# A nanobody interface on a Halobaculum output domain

A tyrosine on the edge of a β-strand is the landmark of this site, which also takes in a hydrophobic helix and loops bearing charged side chains. The target is a halobacterial output domain-containing protein from Halobaculum, possibly a single domain of it, and the binder is a 125-residue nanobody. All structures and binding effects described here are computed, and none is measured.

Target sequence: MPPEIVHEIVTTIADRNGVQPDQLEPPLAAVVDPDALTTVLRDTSGYVTFEYNGYIVTVGDDGTVTVE

Starting nanobody: EVQLVESGGGLVQPGGSLRLSCAASGFTFSDYDMAWFRQAPGKEREGVSGIIPGSGLLYYADSVKGRFTISSDNAKNTVYLQMNSLRPEDTAVYYCARADDPLDNPFDPSEYDYWGKGTLVTVSS

Predicted structure:
Amino acid sequence: MPPEIVHEIVTTIADRNGVQPDQLEPPLAAVVDPDALTTVLRDTSGYVTFEYNGYIVTVGDDGTVTVE
Amino acid sequence: EVQLVESGGGLVQPGGSLRLSCAASGFTFSDYDMAWFRQAPGKEREGVSGIIPGSGLLYYADSVKGRFTISSDNAKNTVYLQMNSLRPEDTAVYYCARADDPLDNPFDPSEYDYWGKGTLVTVSS
């Protein structure tokens, strides 16, 4: 998972929860395998979803992050 | 023995919904990469959606964005595909598949080792 995507997910959710990024529990890497994300998003026209901190995170093949 | 049995296909009008089931036997599905593929007449089999084991990470082809949802029930050893807002272009035989090895391209059917017989979905007015 590119560092930019990780940063965007963590900062977006931290902002919504009213905490600093390092206060999010569990860490993002404990919830989603970065190799699995890279595999799905590499050279494909697809997207992934997973749940983190009660939000639904969607990552597109263009690197677009949506948090719901 | 490893078996995958799809069900839930049928004839539905555009805008309608269907829920497909893939009952797995002979293995624990949550230990493996599991996916739905589809094949329309005269076309190549294409990936639709799948589940990455361990992480619970779900993935989808862009062509089904916002319309299809993959899910699972560990107690029933079953993977589901909820298909909403169906279009005539979704008409195809839908297959459930299992990959034994780590995936390089999850939408490539050649990476999957076990397949069900398929269930036909027809979207027509």

Nanobody numbering is sequential along the chain. In the starting model, binder Leu58 and Tyr60 pair through their backbones with target Thr49 and Tyr47, and binder Asp62 continues the pairing at target Ser45. Binder Tyr60 and Lys65 lie against the landmark, Tyr47. The CDR2 side chains Ile52, Ser55, Leu57 and Tyr59 cover a patch formed by target Val32, Leu37, Val40 and Val48, while CDR3 meets the target between Thr39 and Gly46.

Every mutation is in the nanobody. Each mutant is built on and compared with the current lead, the best design up to that point.

## The strand pairing and its neighbouring loops

Leu58→Asn with Tyr59→Asp, set against the starting design, leaves the predicted advantage with the start. Binder Leu58 hydrogen-bonds through its backbone to target Thr49, and Tyr59 covers target Val40 and Val48. The mutant cannot be placed reliably, so its contacts are unknown. A carboxylate beside two valines is a plausible liability, although the mutations are not separated.

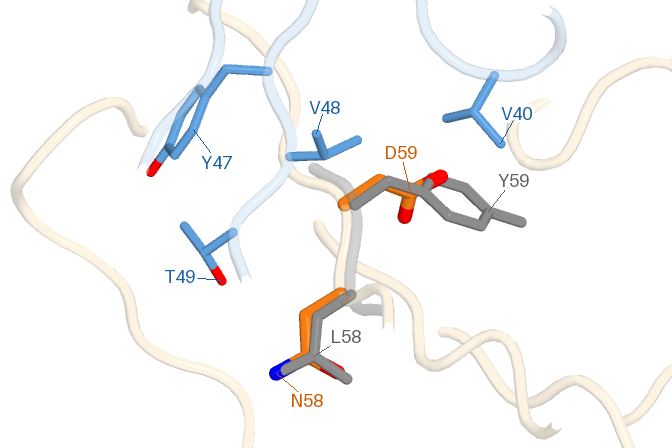
Tyr59→Asp and Leu58→Asn near target Val40, Tyr47, Val48 and Thr49, with old side chains in gray, new ones in orange and target residues in blue. These views use one predicted model apiece and draw its polar contacts as dashes; the text counts only contacts that most of the models share.

Introducing Asp101→Asn produces essentially no shift in predicted binding. Neither side chain at this CDR3 position keeps a steady contact with the target, which may be why the charge matters little. The starting design remains the current lead.

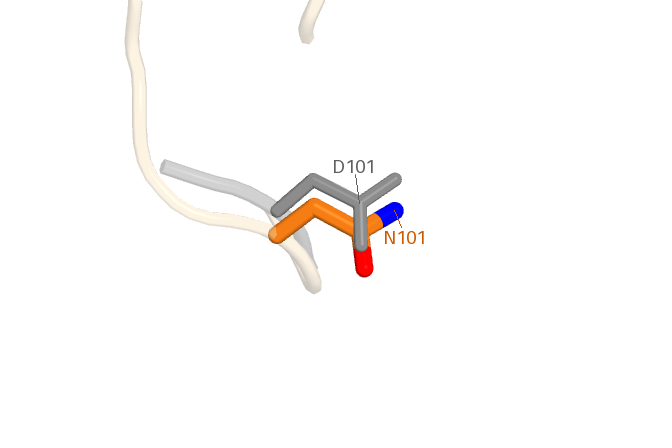
Asp101→Asn, with no target residue close enough to be drawn.

Ser55→Glu with Asn105→Arg appears to improve modelled binding, and this mutant becomes the current lead. In CDR2, Ser55 rests on target Val32, whereas the longer glutamate hydrogen-bonds to the backbone of target Asp33 and lies against Ala36, despite the nearby like charge. In CDR3, Asn105 only grazes target Thr44, while arginine reaches the acidic Asp43. Binder Leu57 also gains target Phe50, although Pro106 loses Thr39 and Phe107 loses Gly46. Either mutation could account for the gain.

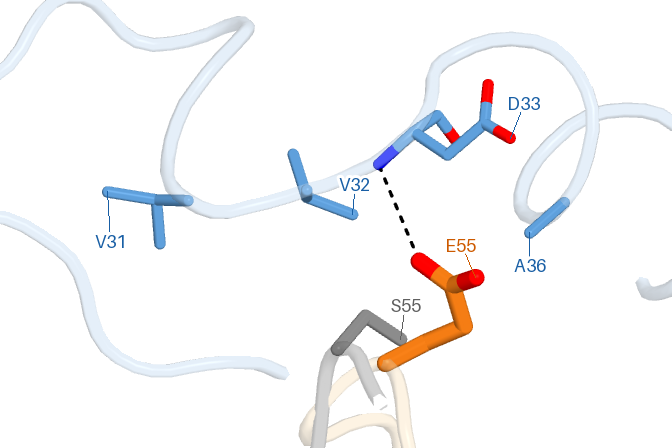
Ser55→Glu beside target Val31, Val32, Asp33 and Ala36.

Leu58→Phe with Phe107→Pro is flagged for a large predicted loss of affinity and is discarded. In the current lead, Leu58 pairs with target Thr49 and Phe107 rests on target Thr44, but the mutant has no dependable docking geometry. Proline may distort CDR3, or the aromatic ring may fit poorly on the paired strand.

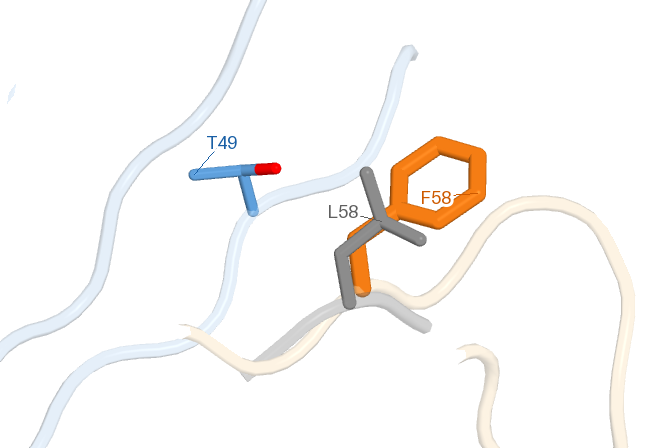
Leu58→Phe opposite target Thr49.

Between Tyr59→Asn with Arg105→Glu and the current lead, the prediction favors the lead by a wide margin. The mutant, which again lacks a reliable bound arrangement, removes the ring covering target Val40 and Val48 and puts an acid where arginine meets target Asp43. Poor burial of a polar group and charge repulsion are both reasonable explanations.

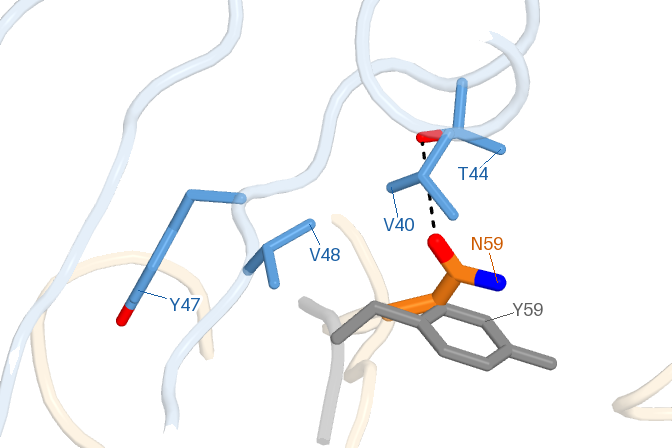
Tyr59→Asn among target Val40, Thr44, Tyr47 and Val48.

Introducing Leu58→Ile and Asp104→Leu leaves predicted binding about level, and neither is retained. Isoleucine, which suits β-strands, preserves the backbone bond to target Thr49. In the current lead, Asp104 only brushes target Thr39 and Arg42, and leucine is similarly marginal beside Thr39 and Asp43.

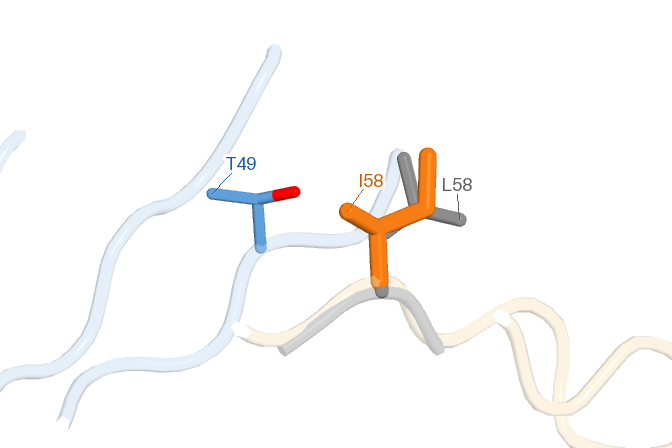
Leu58→Ile opposite target Thr49.

## The CDR3 tip and the Asp33 rim

Glu55→Ser with Pro106→Ile appears to have no net effect on modelled binding, so the current lead stands. Serine gives up the bond to the target's Asp33 backbone and only skims Val31, Val32 and Asp33, while binder Ile52 gains target Ala36. Ile106 keeps proline's contact with target Val40 and adds packing and a backbone hydrogen bond at Asp43. A loss in one loop may offset a gain in the other.

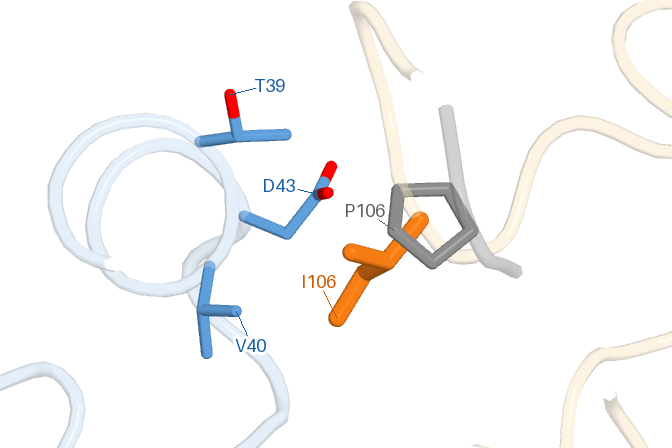
Pro106→Ile beside target Thr39, Val40 and Asp43.

Leu103→Phe with Phe107→Leu is flagged for a predicted affinity loss and is not kept. Leu103 makes only glancing contact with target Thr39, whereas phenylalanine settles against Ala36. Leu107 meets target Thr44 just as Phe107 does. These contacts do not explain the decline.

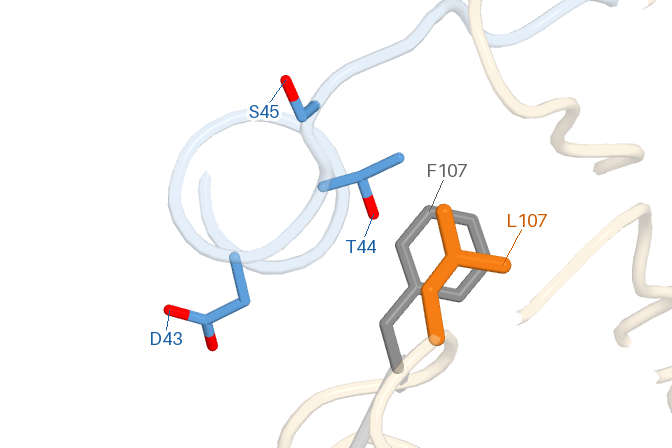
Phe107→Leu beside target Asp43, Thr44 and Ser45.

Pro106→Ala, compared with the current lead, has the predicted advantage and replaces it. Both side chains touch target Val40, and the neighbouring binder Arg105 now lies along target Arg42 despite their shared charge. Removing the proline ring frees a backbone NH and relaxes the loop's geometry, which may let CDR3 seat better against the end of the helix.

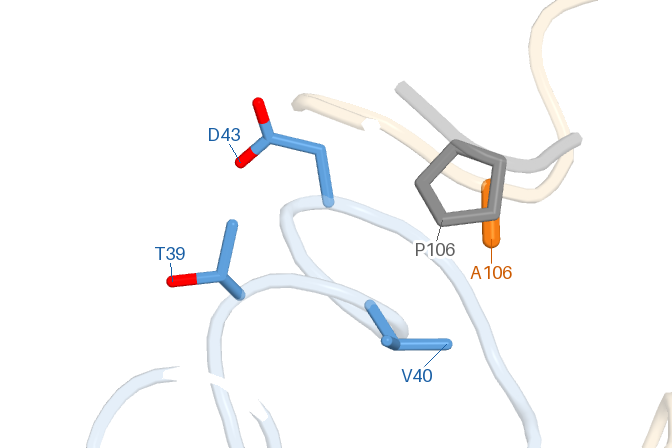
Pro106→Ala beside target Thr39, Val40 and Asp43.

Introducing Glu55→Ser alone brings a decline in predicted binding, so glutamate stays. Serine barely reaches target Val31 and loses the Asp33 backbone bond and the Ala36 contact. Binder Leu57 also parts from target Val32, Ala36 and Phe50. New contacts from binder Ile52 to Ala36 and from the Leu103 backbone to Thr39 evidently do not compensate. Glu55 therefore contributes in its own right, perhaps by holding CDR2 over the hydrophobic patch.

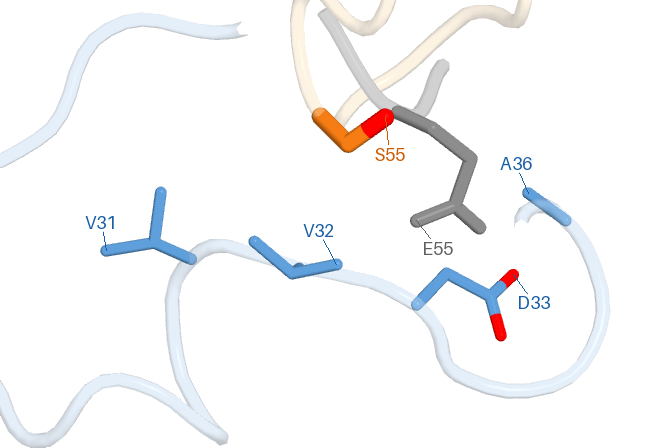
Glu55→Ser beside target Val31, Val32, Asp33 and Ala36.

Glu55→Val with Ala106→Ser appears to impair modelled binding severely, and both are dropped. Valine touches target Val31, but its side chain cannot hydrogen-bond to Asp33. Ser106 keeps target Val40 and adds a backbone bond to Asp43, while binder Leu57 loses Ala36 and Arg105 leaves Arg42. The result fits a need for reach and polarity at position 55, though Ser106 may share the cost.

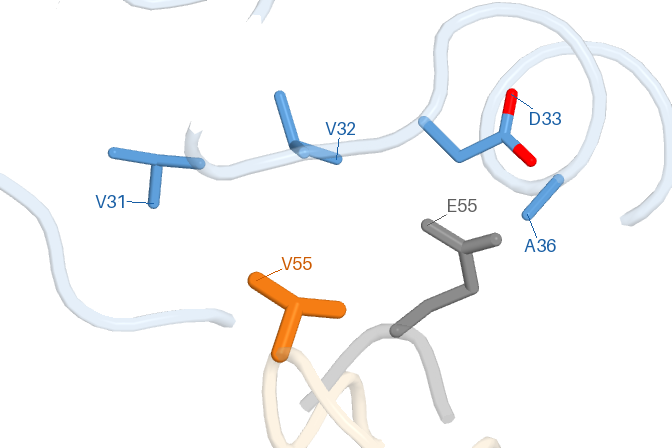
Glu55→Val beside target Val31, Val32, Asp33 and Ala36.

## The hydrophobic patch and the Arg42–Thr44 loop

Leu57→Ile with Ala106→Pro is flagged for a large predicted affinity loss, leaving the current lead in place. Isoleucine retains target Val32, Ala36 and Leu37 but exchanges Phe50 for Val48. Proline touches target Val40 and Asp43, and binder Arg105 leaves Arg42 and trades its salt bridge with Asp43 for simple packing. Restoring proline undoes an earlier gain, and the size of the drop suggests that the β-branched isoleucine also fits less well than leucine.

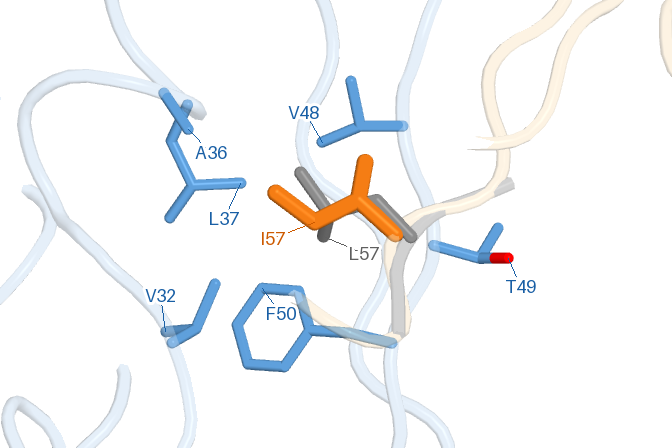
Leu57→Ile among target Val32, Ala36, Leu37, Val48, Thr49 and Phe50.

Asp104→Gln with Phe107→Ser roughly ties the current lead in predicted binding and is not carried forward. Asp104 forms a salt bridge with target Arg42 in this lead, and Gln104 substitutes a backbone hydrogen bond. Ser107 hydrogen-bonds to target Thr44 instead of resting on it. This exposed loop seems to accept alternative polar contacts.

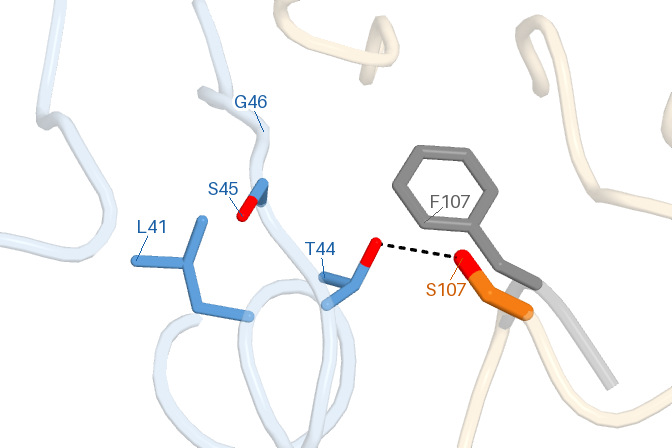
Phe107→Ser beside target Leu41, Thr44, Ser45 and Gly46.

Introducing Leu103→Gly gives a steep decline in predicted binding, with no trustworthy model of the complex, and leucine is kept. Since Leu103 only grazes target Thr39, lost contact is an unlikely explanation. The leucine may instead support the shape of CDR3, which glycine would make more flexible.

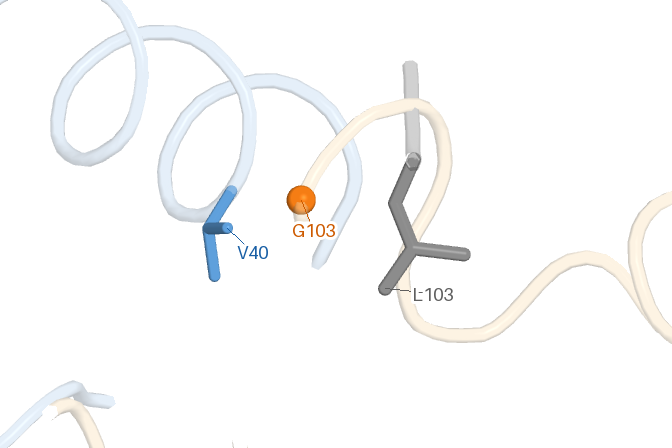
Leu103→Gly near target Val40.

Tyr59→Val with Asp104→Thr appears to improve modelled binding, and both enter the current lead. Valine keeps tyrosine's contact with target Val48 and releases Val40. Thr104 gives up the Arg42 salt bridge and only skims target Thr39, Val40 and Arg42, while binder Asp62 gains a hydrogen bond to target Ser45. A compact, strand-favoring valine may let the paired strands settle, but its share of the gain is not isolated.

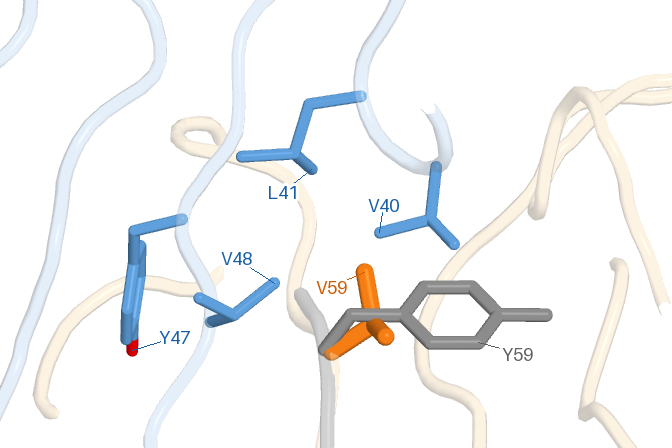
Tyr59→Val among target Val40, Leu41, Tyr47 and Val48.

Leu58→Met with Leu103→Tyr is flagged for a predicted affinity loss and is set aside. Methionine preserves the backbone bond to target Thr49. Where Leu103 just brushes target Val40, tyrosine hydrogen-bonds to Asp33 and lies against Asp33 and Ala36. Binder Glu55, Leu57 and Val59 add contacts with target Asp33, Val48 and Val40, respectively. The fuller interface does not account for the poorer result.

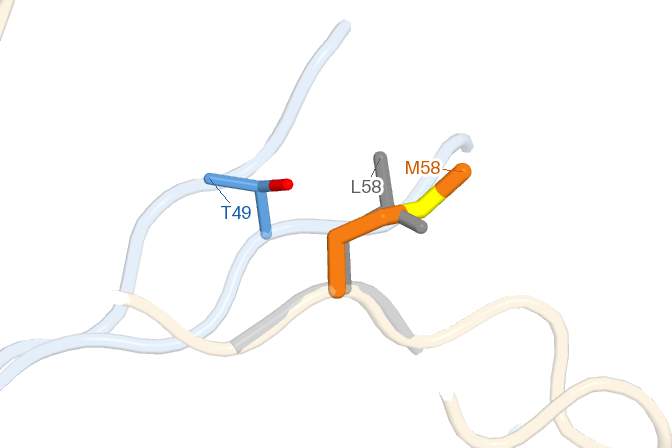
Leu58→Met opposite target Thr49.

Leu57→Lys against the current lead gives the lead a large predicted advantage. Lysine's aliphatic stem touches target Val32, Leu37 and Val48 but loses Ala36 and Phe50, and binder Glu55 loses both its Asp33 backbone bond and its Ala36 contact. The patch probably selects for leucine's shape and offers nothing to offset the burial of a charge.

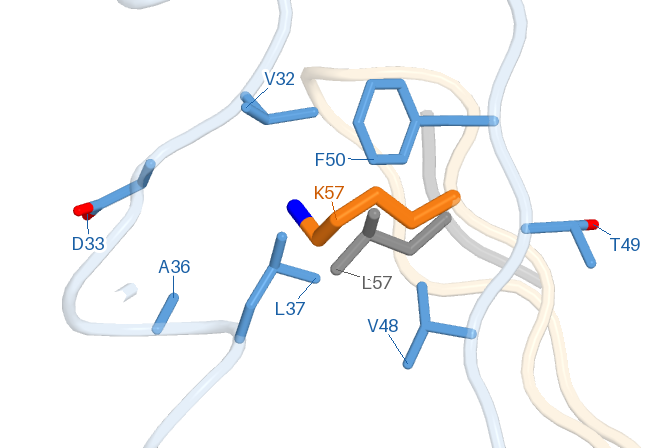
Leu57→Lys among target Val32, Asp33, Ala36, Leu37, Val48, Thr49 and Phe50.

## The assembled interface

The best design overall carries Ser55→Glu, Tyr59→Val, Asp104→Thr, Asn105→Arg and Pro106→Ala. It is predicted to bind far better than the starting nanobody, with moderate confidence in the modelled interface.

Final nanobody: EVQLVESGGGLVQPGGSLRLSCAASGFTFSDYDMAWFRQAPGKEREGVSGIIPGEGLLVYADSVKGRFTISSDNAKNTVYLQMNSLRPEDTAVYYCARADDPLTRAFDPSEYDYWGKGTLVTVSS

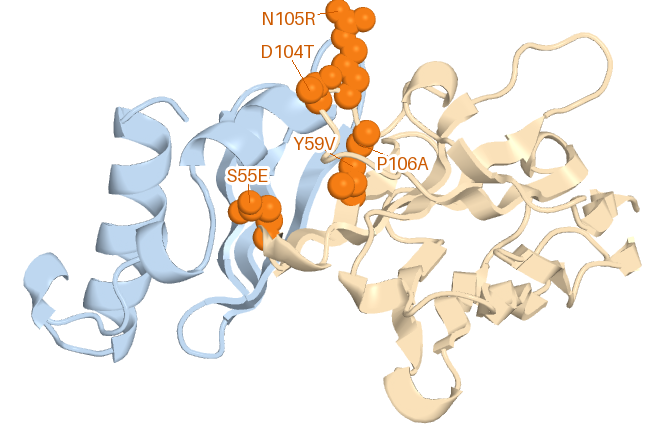
The whole final complex, with the target in pale blue, the binder in pale orange and the side chains that differ from the start as orange spheres.

The predictions favor a binder that pairs with the target's strand edge, using the backbones of positions 58, 60 and 62 against Thr49, Tyr47 and Ser45, with Tyr60 and Lys65 flanking Tyr47. Leucine or isoleucine suits position 58. Beside the strand, they favor nonpolar cover: Ile52 on target Val40, valine at 59 on Val48, and especially leucine at 57 on Val32, Ala36, Leu37 and Phe50. At the rim, glutamate at 55 reaches the target's Asp33 backbone where serine and valine do not.

In CDR3, the predictions favor leucine at 103 and alanine over proline at 106, where the final model shows both packing and a backbone hydrogen bond with target Val40. Arg105 forms a salt bridge with target Asp43, although its benefit is never tested alone. Position 104 accepts varied side chains, and 107 can meet target Thr44 through packing or a hydrogen bond.

The clearest substitutions to avoid are lysine at 57, glycine at 103 and serine at 55. On the weaker evidence of paired mutations, the predictions also disfavor isoleucine at 57, small polar residues at 59, aromatics at 58 or 103, an acid at 105 and proline at 107. Added contacts alone are a poor guide to predicted binding at this site.